The antibody fragment discussed here covers a surface of a putative transcriptional regulator from Pyrobaculum aerophilum where a helical patch meets two strands and the loop joining them. The helices offer mostly nonpolar side chains and an aspartate, while the strands and loop carry arginines, lysines and valines.

Target sequence: MISDVLDRLLRAYRHMLIEKAVSMGLTELQLSALLAAAEGVNTVVKLADRLMVAQPTATDTLLALEKKGFITRHRVGKTTVIKLTEKGVKPSRR

Starting antibody: VH: EVKLVESGGGLGQPGGSLRLSCATSGFTFSDYQMNWARQPPGKALEWLGFITYYDGTTTTEYSASVKGRFTISRDNSQGILYLQMNTLRAEDSATYYCARDLNDAMAYWGQGTSVTVSS VL: DVLMTQTPLSLPVSLGDQASISCRFSQSPVDDFNEYDLEWYLQKSGQSPKLLIYKVSNRASGVPDRFSGSGSGTDFTLKISRVEAEDLGVYYCFQRSQSPITFGGGTKLEIK

Predicted starting complex, target first:
Amino acid sequence: MISDVLDRLLRAYRHMLIEKAVSMGLTELQLSALLAAAEGVNTVVKLADRLMVAQPTATDTLLALEKKGFITRHRVGKTTVIKLTEKGVKPSRR
Amino acid sequence: EVKLVESGGGLGQPGGSLRLSCATSGFTFSDYQMNWARQPPGKALEWLGFITYYDGTTTTEYSASVKGRFTISRDNSQGILYLQMNTLRAEDSATYYCARDLNDAMAYWGQGTSVTVSS
Amino acid sequence: DVLMTQTPLSLPVSLGDQASISCRFSQSPVDDFNEYDLEWYLQKSGQSPKLLIYKVSNRASGVPDRFSGSGSGTDFTLKISRVEAEDLGVYYCFQRSQSPITFGGGTKLEIK
């Protein structure tokens, strides 16, 4: 059935993401957040929605990426926008 | 070196207008949010508003005391911040400051320019 | 609207004393990372304001370690462990994540 083929493709894709995350010293969620940020999903609220997680989880994920040097925080008015560092841009292009 | 220099202060009349400028140098102006604040003689600091610039878009926010009367604008190509002050009142008499703002708060301030509105 | 109360209005001290200034809020001044976006500024007579502390407890560049900020929830404190003559002036707390964005009313640190 088509659903079985789709399920296997999704698992294969997830395995590729996990391998990439491990190679970068990231969790799968951290890599997903980094990739979303590269696509323009650059606030806590947007990221939480995109990744289907609670806002505290999105915040912790972004703080971990910042600590690892993949992103920086940038204030715009009362909102904090996420920018990728050079380290973050290189991995996300691959 | 980061520099902020306010100008355009002076004597205004009630109901009149003044335009203040904040000339900047030593940094990429378009990367920063900018603020205006003021201090009447012998009184507390008052935040007036900010202006952002991000991804080609500006936003502003104003304190209730000046909303509808004052307008903040910026010229990113020249690195100049403006405060258009309309419908002046005696209580607008103050020293006016611009401040550069980012993650490290308002770490850089101008020296201020004085505005006096005759009663 | 978030109400901000800064106390005391005047704080007379002798040089070498510890000084403590309070800023209290009707609700927590948090940003979208749920961090407290609270700052402290000093304005000396005839000068522009100077940033001392941001994000509750981070000293700005060049600020001596006798200045410390602390607090959580709705109550925040600036402490000066040993007041020096150059510390005299008016202190302001400030928050910029919640409406209305505003400075506190100020605390004048002055010699007894």
């Amino acid at each position: 059935m088509i659903s079985d083929v789709l399920d296997r493709l999704l698992r294969a894709y997830r395995h590729m993401l996990i391998e990439k995350a491990v190679s970068m010293g990231l969790t799968e969620l951290q890599l997903s957040a980094l990739l979303a940020a590269a696509e323009g999903v650059n606030t806590v609220v947007k990221l939480a929605d995109r990744l289907m997680v609670a806002q505290p989880t999105a915040t912790d994920t972004l703080l971990a990426l910042e600590k690892k040097g993949f992103i920086t925080r940038h204030r715009v008015g009362k909102t904090t926008v996420i920018k990728l560092t050079e380290k973050g841009v290189k991995p996300s292009r691959r | 070196e980061v520099k902020l220099v306010e100008s355009g202060g002076g004597l205004g009349q009630p109901g009149g207008s003044l335009r203040l400028s904040c000339a900047t140098s030593g940094f990429t102006f378009s990367d920063y949010q900018m603020n205006w604040a003021r201090q009447p003689p012998g009184k507390a600091l008052e935040w007036l508003g900010f202006i952002t610039y991000y991804d080609g878009t500006t936003t502003t926010e104003y304190s209730a005391s000046v909303k509808g009367r004052f307008t903040i604008s910026r010229d990113n190509s020249q690195g100049i911040l403006y405060l258009q002050m309309n419908t002046l009142r005696a209580e607008d008499s103050a020293t006016y400051y611009c401040a550069r703002d980012l993650n490290d708060a308002m770490a850089y301030w101008g020296q201020g320019t004085s505005v006096t509105v005759s009663s | 609207d978030v109400l901000m109360t800064q106390t005391p209005l005047s704080l007379p001290v002798s040089l070498g004393d510890q000084a403590s200034i309070s800023c209290r809020f009707s609700q927590s001044p948090v940003d979208d990372f749920n961090e407290y976006d609270l700052e402290w500024y000093l304005q000396k007579s005839g000068q522009s304001p100077k940033l001392l502390i941001y994000k509750v407890s981070n000293r700005a560049s060049g600020v001596p370690d006798r200045f410390s900020g602390s607090g959580s929830g709705t109550d925040f404190t600036l402490k000066i462990s040993r007041v020096e003559a150059e510390d005299l002036g008016v202190y302001y707390c400030f928050q910029r994540s919640q409406s209305p964005i505003t400075f506190g009313g100020g605390t004048k640190l002055e010699i007894k």

All structures and binding effects described here are computed predictions, not measurements. Numbering is sequential along each chain. Antibody residues are marked heavy or light, and unmarked residues belong to the target.

The starting design is the first incumbent, meaning the best design so far. Each mutant is made from the incumbent and compared with it.

## Mutant 1

With heavy Thr52Ser and light Asp32Lys, the antibody is expected to be a much weaker binder. In the incumbent, heavy Thr52 rests against Val76, while light Asp32 touches Thr79 and hydrogen-bonds to Thr80. The mutant cannot be placed reliably, so its contacts offer no explanation, though a lysine near this basic loop may be unwelcome. Neither substitution is kept.

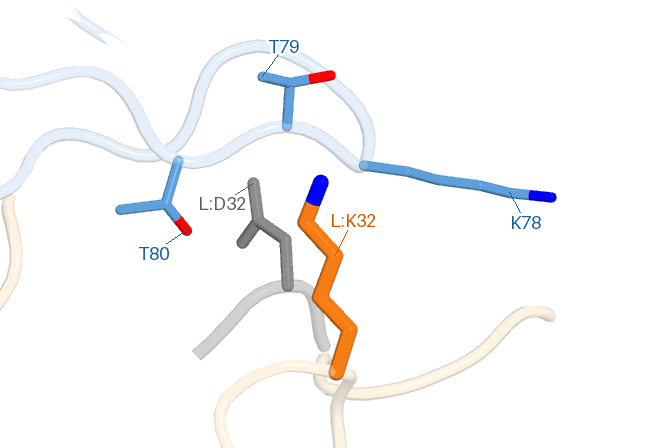
Light Asp32Lys beside target Lys78, Thr79 and Thr80, with the old side chain gray, the new one orange and target residues blue. The close-ups each come from a single predicted structure, whose polar contacts are dashed; only those that persist from model to model count as bonds in the text.

## Mutant 2

Light Asn34Arg and light Ser99Asp are expected to make a stronger binder. Light Asn34 has no lasting contact, whereas the arginine lies against Thr59 and forms a salt bridge with Asp60. At light 99, a hydrogen bond to Lys78 becomes a salt bridge. Light Asp32 also shifts from Thr80 to Val44 and Thr59. Either new charge pair could account for the gain, and both substitutions enter the incumbent.

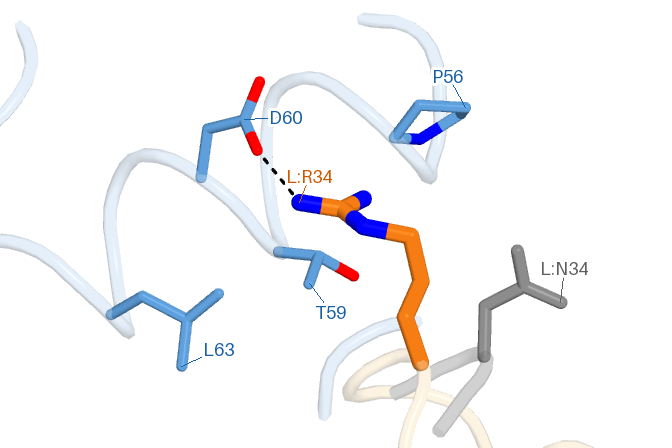
Light Asn34Arg with target Pro56, Thr59, Asp60 and Leu63.

## Mutant 3

The mutant carrying heavy Phe29Leu and light Phe33Trp is expected to be a weaker binder. Heavy 29 has no stable target contact in either form. Light Phe33 sits among Val44, Leu62, Leu63, Arg73 and Thr80, and tryptophan keeps these neighbors while adding Ile82. The contacts do not explain the decline; the larger ring might fit less comfortably. The incumbent stays.

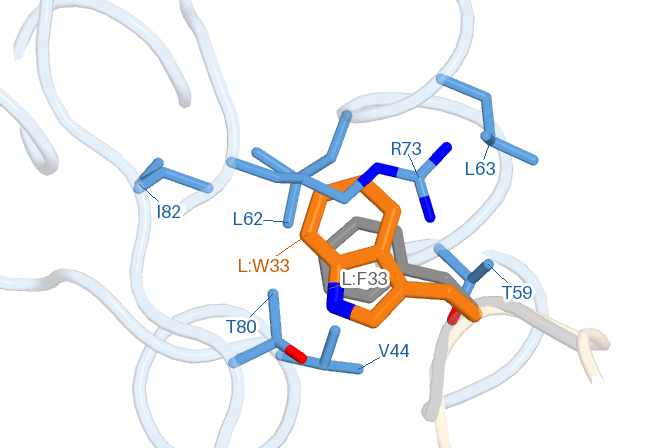
Light Phe33Trp among target Val44, Leu62, Leu63, Arg73, Thr80 and Ile82.

## Mutant 4

Pairing heavy Thr52Ser with light Asp31Asn is expected to give a weaker binder. Serine lacks threonine's methyl group and only grazes Val76 and Gly77, while light 31 loses its faint contact with Thr80. Heavy Glu61 also stops packing against Lys78. Looser packing at Val76 is a plausible cause, and both substitutions are dropped.

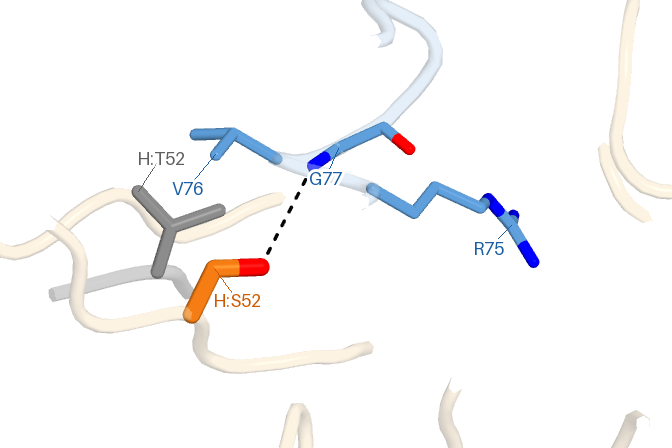
Heavy Thr52Ser beside target Arg75, Val76 and Gly77.

## Mutant 5

Heavy Asp101Tyr with light Asp99Trp is expected to be a far weaker binder. In the incumbent, heavy Asp101 has no regular partner, but light Asp99 pairs with Lys78. No dependable complex emerges for the mutant. Replacing that lysine's counter-charge with a bulky ring is a likely liability, and the incumbent stands.

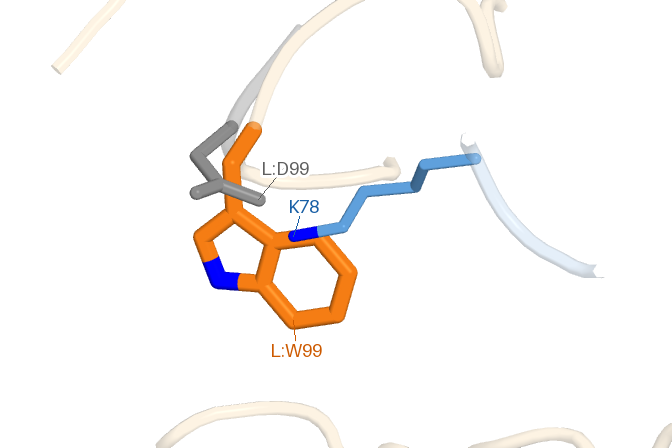
Light Asp99Trp near target Lys78, with the mutant overlaid on the incumbent's pose.

## Mutant 6

Light Arg34Val and light Ile101Glu are expected to yield a much weaker binder. Valine cannot reproduce the arginine's bridge to Asp60, and glutamate replaces a nonpolar side chain lying against Lys78. An acid might seem to suit that lysine, but partly burying a charge can be costly. The mutant's binding mode is uncertain, and it is set aside.

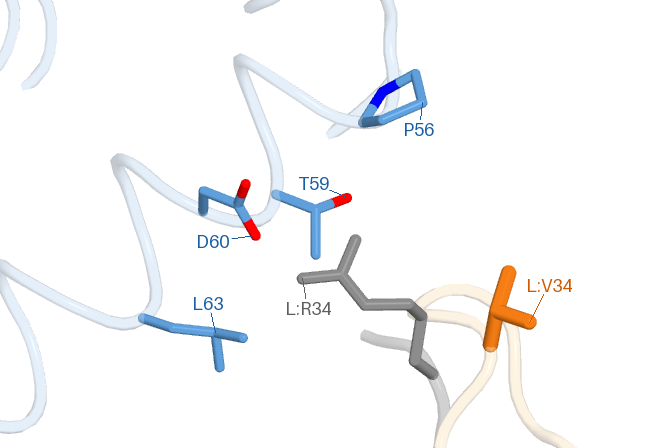
Light Arg34Val with target Pro56, Thr59, Asp60 and Leu63.

## Mutant 7

With heavy Tyr54Met and heavy Asp101Trp, the design is expected to be a comparable binder. Methionine preserves the tyrosine's contacts with Val76 and Val81, trading His74 for Lys83. The tryptophan reaches Gly77, and heavy Gln33 gains a hydrogen bond to the Arg75 backbone. A flexible nonpolar chain may suffice over the valines, or the two effects may cancel. The incumbent is retained.

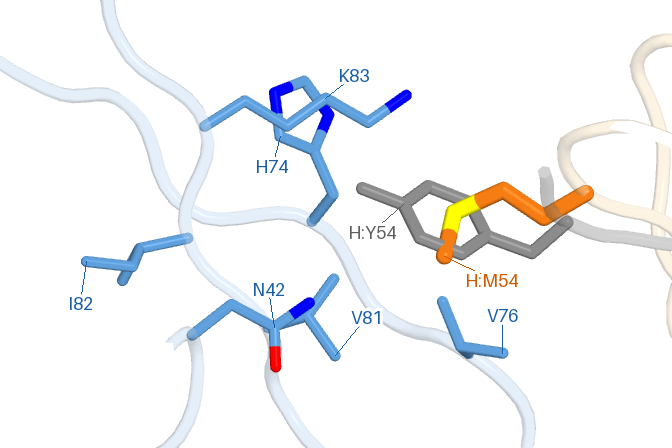
Heavy Tyr54Met near target His74, Val76, Val81 and Lys83.

## Mutant 8

Light Asp32His plus light Glu35Gln is expected to be a weaker binder. Histidine keeps the Val44 contact and the backbone hydrogen bond to Thr59, and adds Val45. Glutamine, however, merely brushes Arg73 where glutamate forms a salt bridge, and light Arg34 slips off Thr59. The lost charge pair probably outweighs the added packing. Neither substitution goes forward.

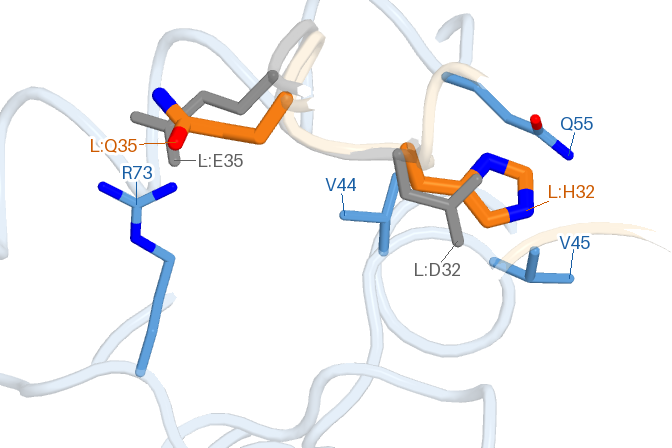
Light Asp32His and light Glu35Gln with target Val44, Val45, Gln55 and Arg73.

## Mutant 9

Combining light Arg34Lys and light Glu35Tyr is expected to produce a far weaker binder. Both original residues form salt bridges, to Asp60 and Arg73 respectively. Lysine keeps the charge but lacks arginine's broad hydrogen-bonding group, and tyrosine is neutral. Without a trustworthy model of the complex, the cause remains open. The incumbent is unchanged.

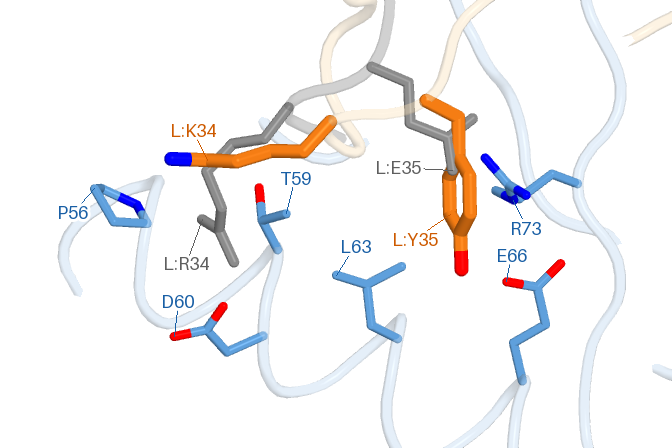
Light Arg34Lys and light Glu35Tyr near target Thr59, Asp60, Glu66 and Arg73.

## Mutant 10

Light Arg34Met and light Asp37Thr are expected to make a weaker binder. Methionine holds neither Thr59 nor Asp60, and threonine reduces a salt bridge with Arg75 to a passing touch. Heavy Asp104 takes over as that arginine's partner, which suggests that the uncompensated loss at Asp60 matters more. Both substitutions are discarded.

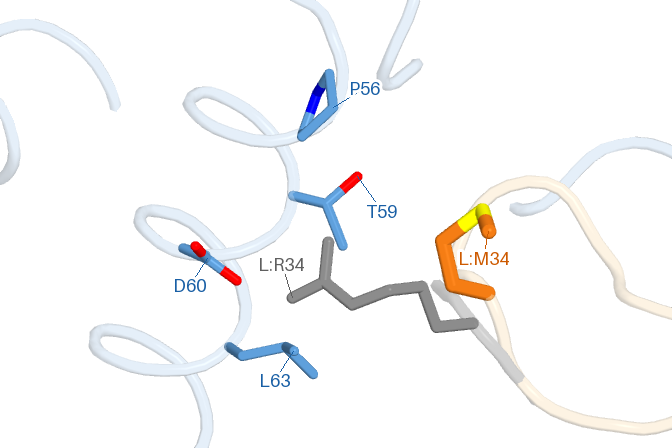
Light Arg34Met with target Pro56, Thr59, Asp60 and Leu63.

## Mutant 11

Heavy Tyr54Phe, together with the reversion light Arg34Asn, is expected to give a weaker binder. Phenylalanine still covers Val76 and Val81 and exchanges His74 for Lys83, as methionine does. Asparagine gives up Thr59 and Asp60, and light Asp32 returns to Thr80. The reversion looks the likelier cause, and the incumbent stays.

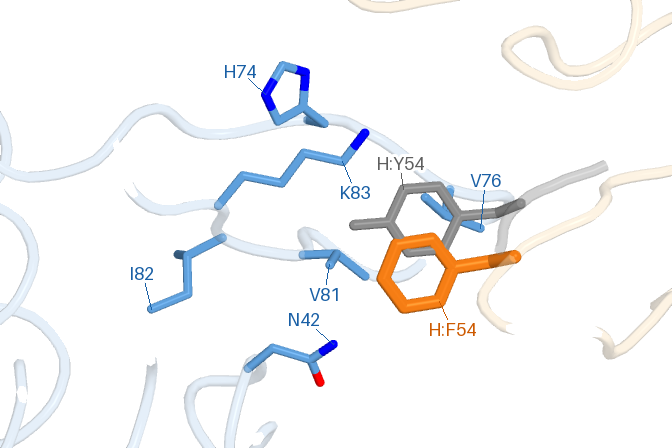
Heavy Tyr54Phe near target His74, Val76, Val81 and Lys83.

## Mutant 12

With heavy Asp101Glu and light Arg34Asn, the antibody is expected to be a weaker binder. Neither acid at heavy 101 engages the target consistently here. The Asp60 bridge again disappears, and light Asp32 leaves Val44 and Thr59 for Thr79 and Thr80. This repeated pattern points to light Arg34, although no mutant changes it alone. The incumbent holds.

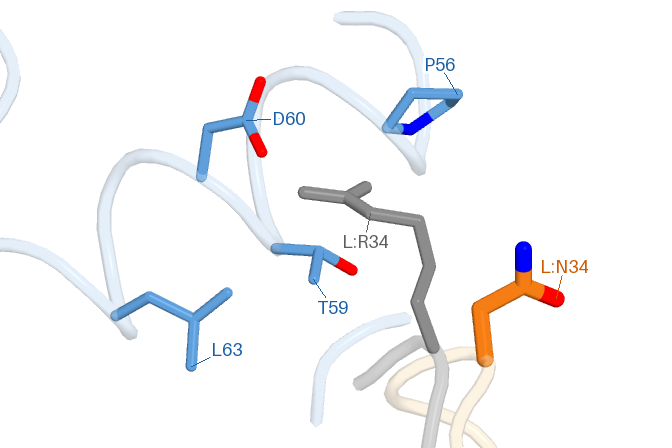
Light Arg34Asn with target Pro56, Thr59, Asp60 and Leu63.

## Mutant 13

Light Phe33Asn with light Arg96Val is expected to be a much weaker binder. Valine removes a positive charge close to Arg75, which could help, but asparagine puts a small polar group where a ring meets Val44, Leu62 and Leu63. No convincing bound arrangement is found, perhaps because that hydrophobic anchor is gone. Neither substitution is kept.

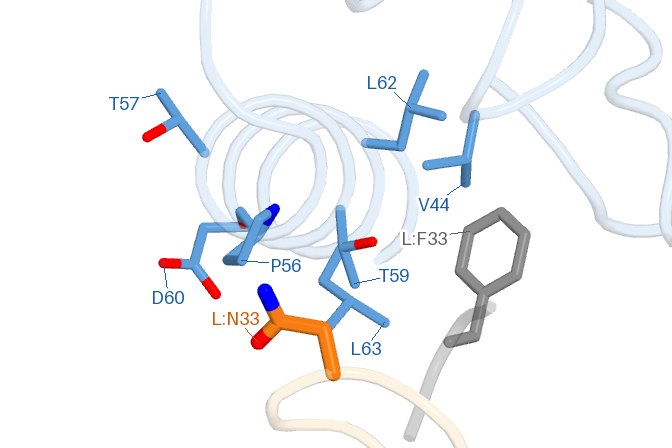
Light Phe33Asn, overlaid on the incumbent's pose, near target Val44, Thr59, Leu62 and Leu63.

## Mutant 14

Light Asp37Glu and light Ser97Leu are expected to yield a stronger binder. The direct contacts do not explain this well: glutamate only skims Arg75, where aspartate forms a salt bridge, and leucine just reaches Lys78, where serine has no lasting contact. Light Arg34 gains a hydrogen bond to the Pro56 backbone, so the loops may settle differently. Both substitutions join the incumbent.

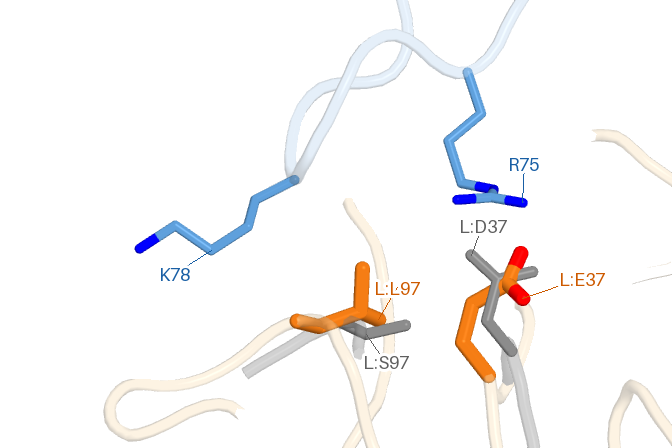
Light Asp37Glu and light Ser97Leu with target Arg75 and Lys78.

## Mutant 15

Heavy Leu102Gly plus light Asp32Gln is expected to be a weaker binder. Heavy 102 keeps its backbone hydrogen bond to Arg75, and light 32 still meets Val44 and Thr59. Light Arg34 loses its bond to Pro56, however, and glycine may make the heavy loop more mobile. Either could contribute, and the mutant is dropped.

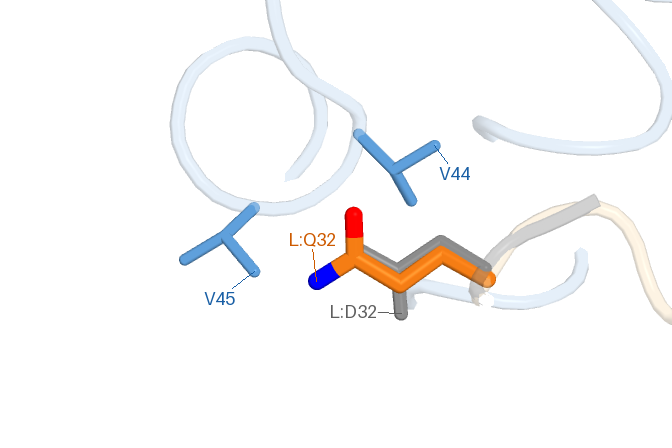
Light Asp32Gln beside target Val44 and Val45.

## Mutant 16

With heavy Phe50Leu and light Leu97Phe, the design is expected to be a far weaker binder. Heavy Phe50 lies against Gly77, whose exposed backbone suits a flat ring. Leucine may cover it poorly, or phenylalanine at light 97 may crowd the space near Lys78, but the mutant's placement is too uncertain to tell. The incumbent remains.

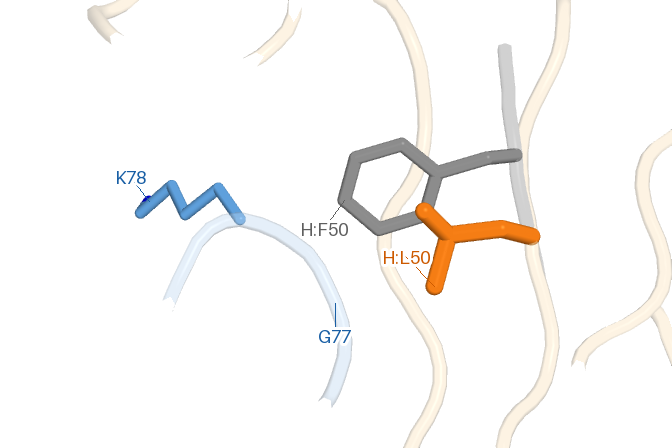
Heavy Phe50Leu beside target Gly77 and Lys78.

## The resulting design

The best design is mutant 14, which carries light Asn34Arg, light Asp37Glu, light Ser97Leu and light Ser99Asp. It is expected to be a much stronger binder than the starting antibody, and its interface is predicted with confidence.

Final sequence: VH: EVKLVESGGGLGQPGGSLRLSCATSGFTFSDYQMNWARQPPGKALEWLGFITYYDGTTTTEYSASVKGRFTISRDNSQGILYLQMNTLRAEDSATYYCARDLNDAMAYWGQGTSVTVSS VL: DVLMTQTPLSLPVSLGDQASISCRFSQSPVDDFREYELEWYLQKSGQSPKLLIYKVSNRASGVPDRFSGSGSGTDFTLKISRVEAEDLGVYYCFQRLQDPITFGGGTKLEIK

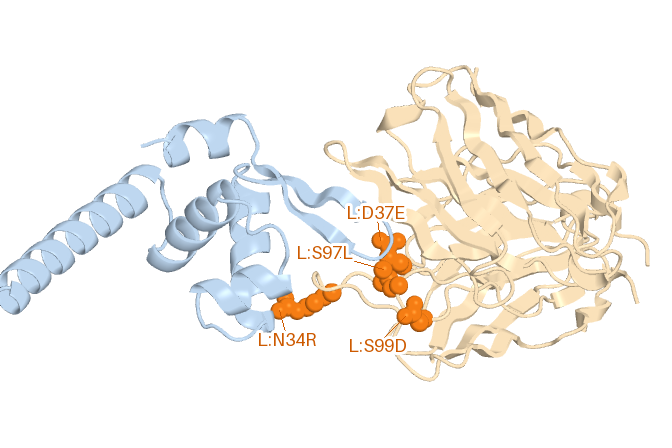
The final complex, with the target pale blue, the antibody pale orange and side chains that differ from the start as orange spheres.

## What the predictions favor

On the helical patch, the predictions favor phenylalanine at light 33 against Val44, Leu62 and Leu63, and arginine at light 34 facing Asp60. Beside them, aspartate is the preferred choice at light 32.

Along the strands and loop, they favor acids opposite the basic residues: light Glu35 for Arg73, heavy Glu61 and light Asp99 for Lys78 and, in the final model, heavy Asp101 for Arg75. Nonpolar surfaces complete the fit, with heavy Phe50 on Gly77, heavy Thr52 on Val76 and light Ile101 along Lys78. Heavy 54 covers Val76 and Val81 as tyrosine and may tolerate methionine. Light Glu37 and light Leu97 are favored as a pair despite their marginal contacts.

Because every mutant changes two positions, these individual preferences are inferences. On that basis, the predictions argue against replacing light Arg34, neutralizing light Glu35 or light Asp99, trimming heavy Phe50 or heavy Thr52, charging light Ile101, and making light Phe33 either larger or polar.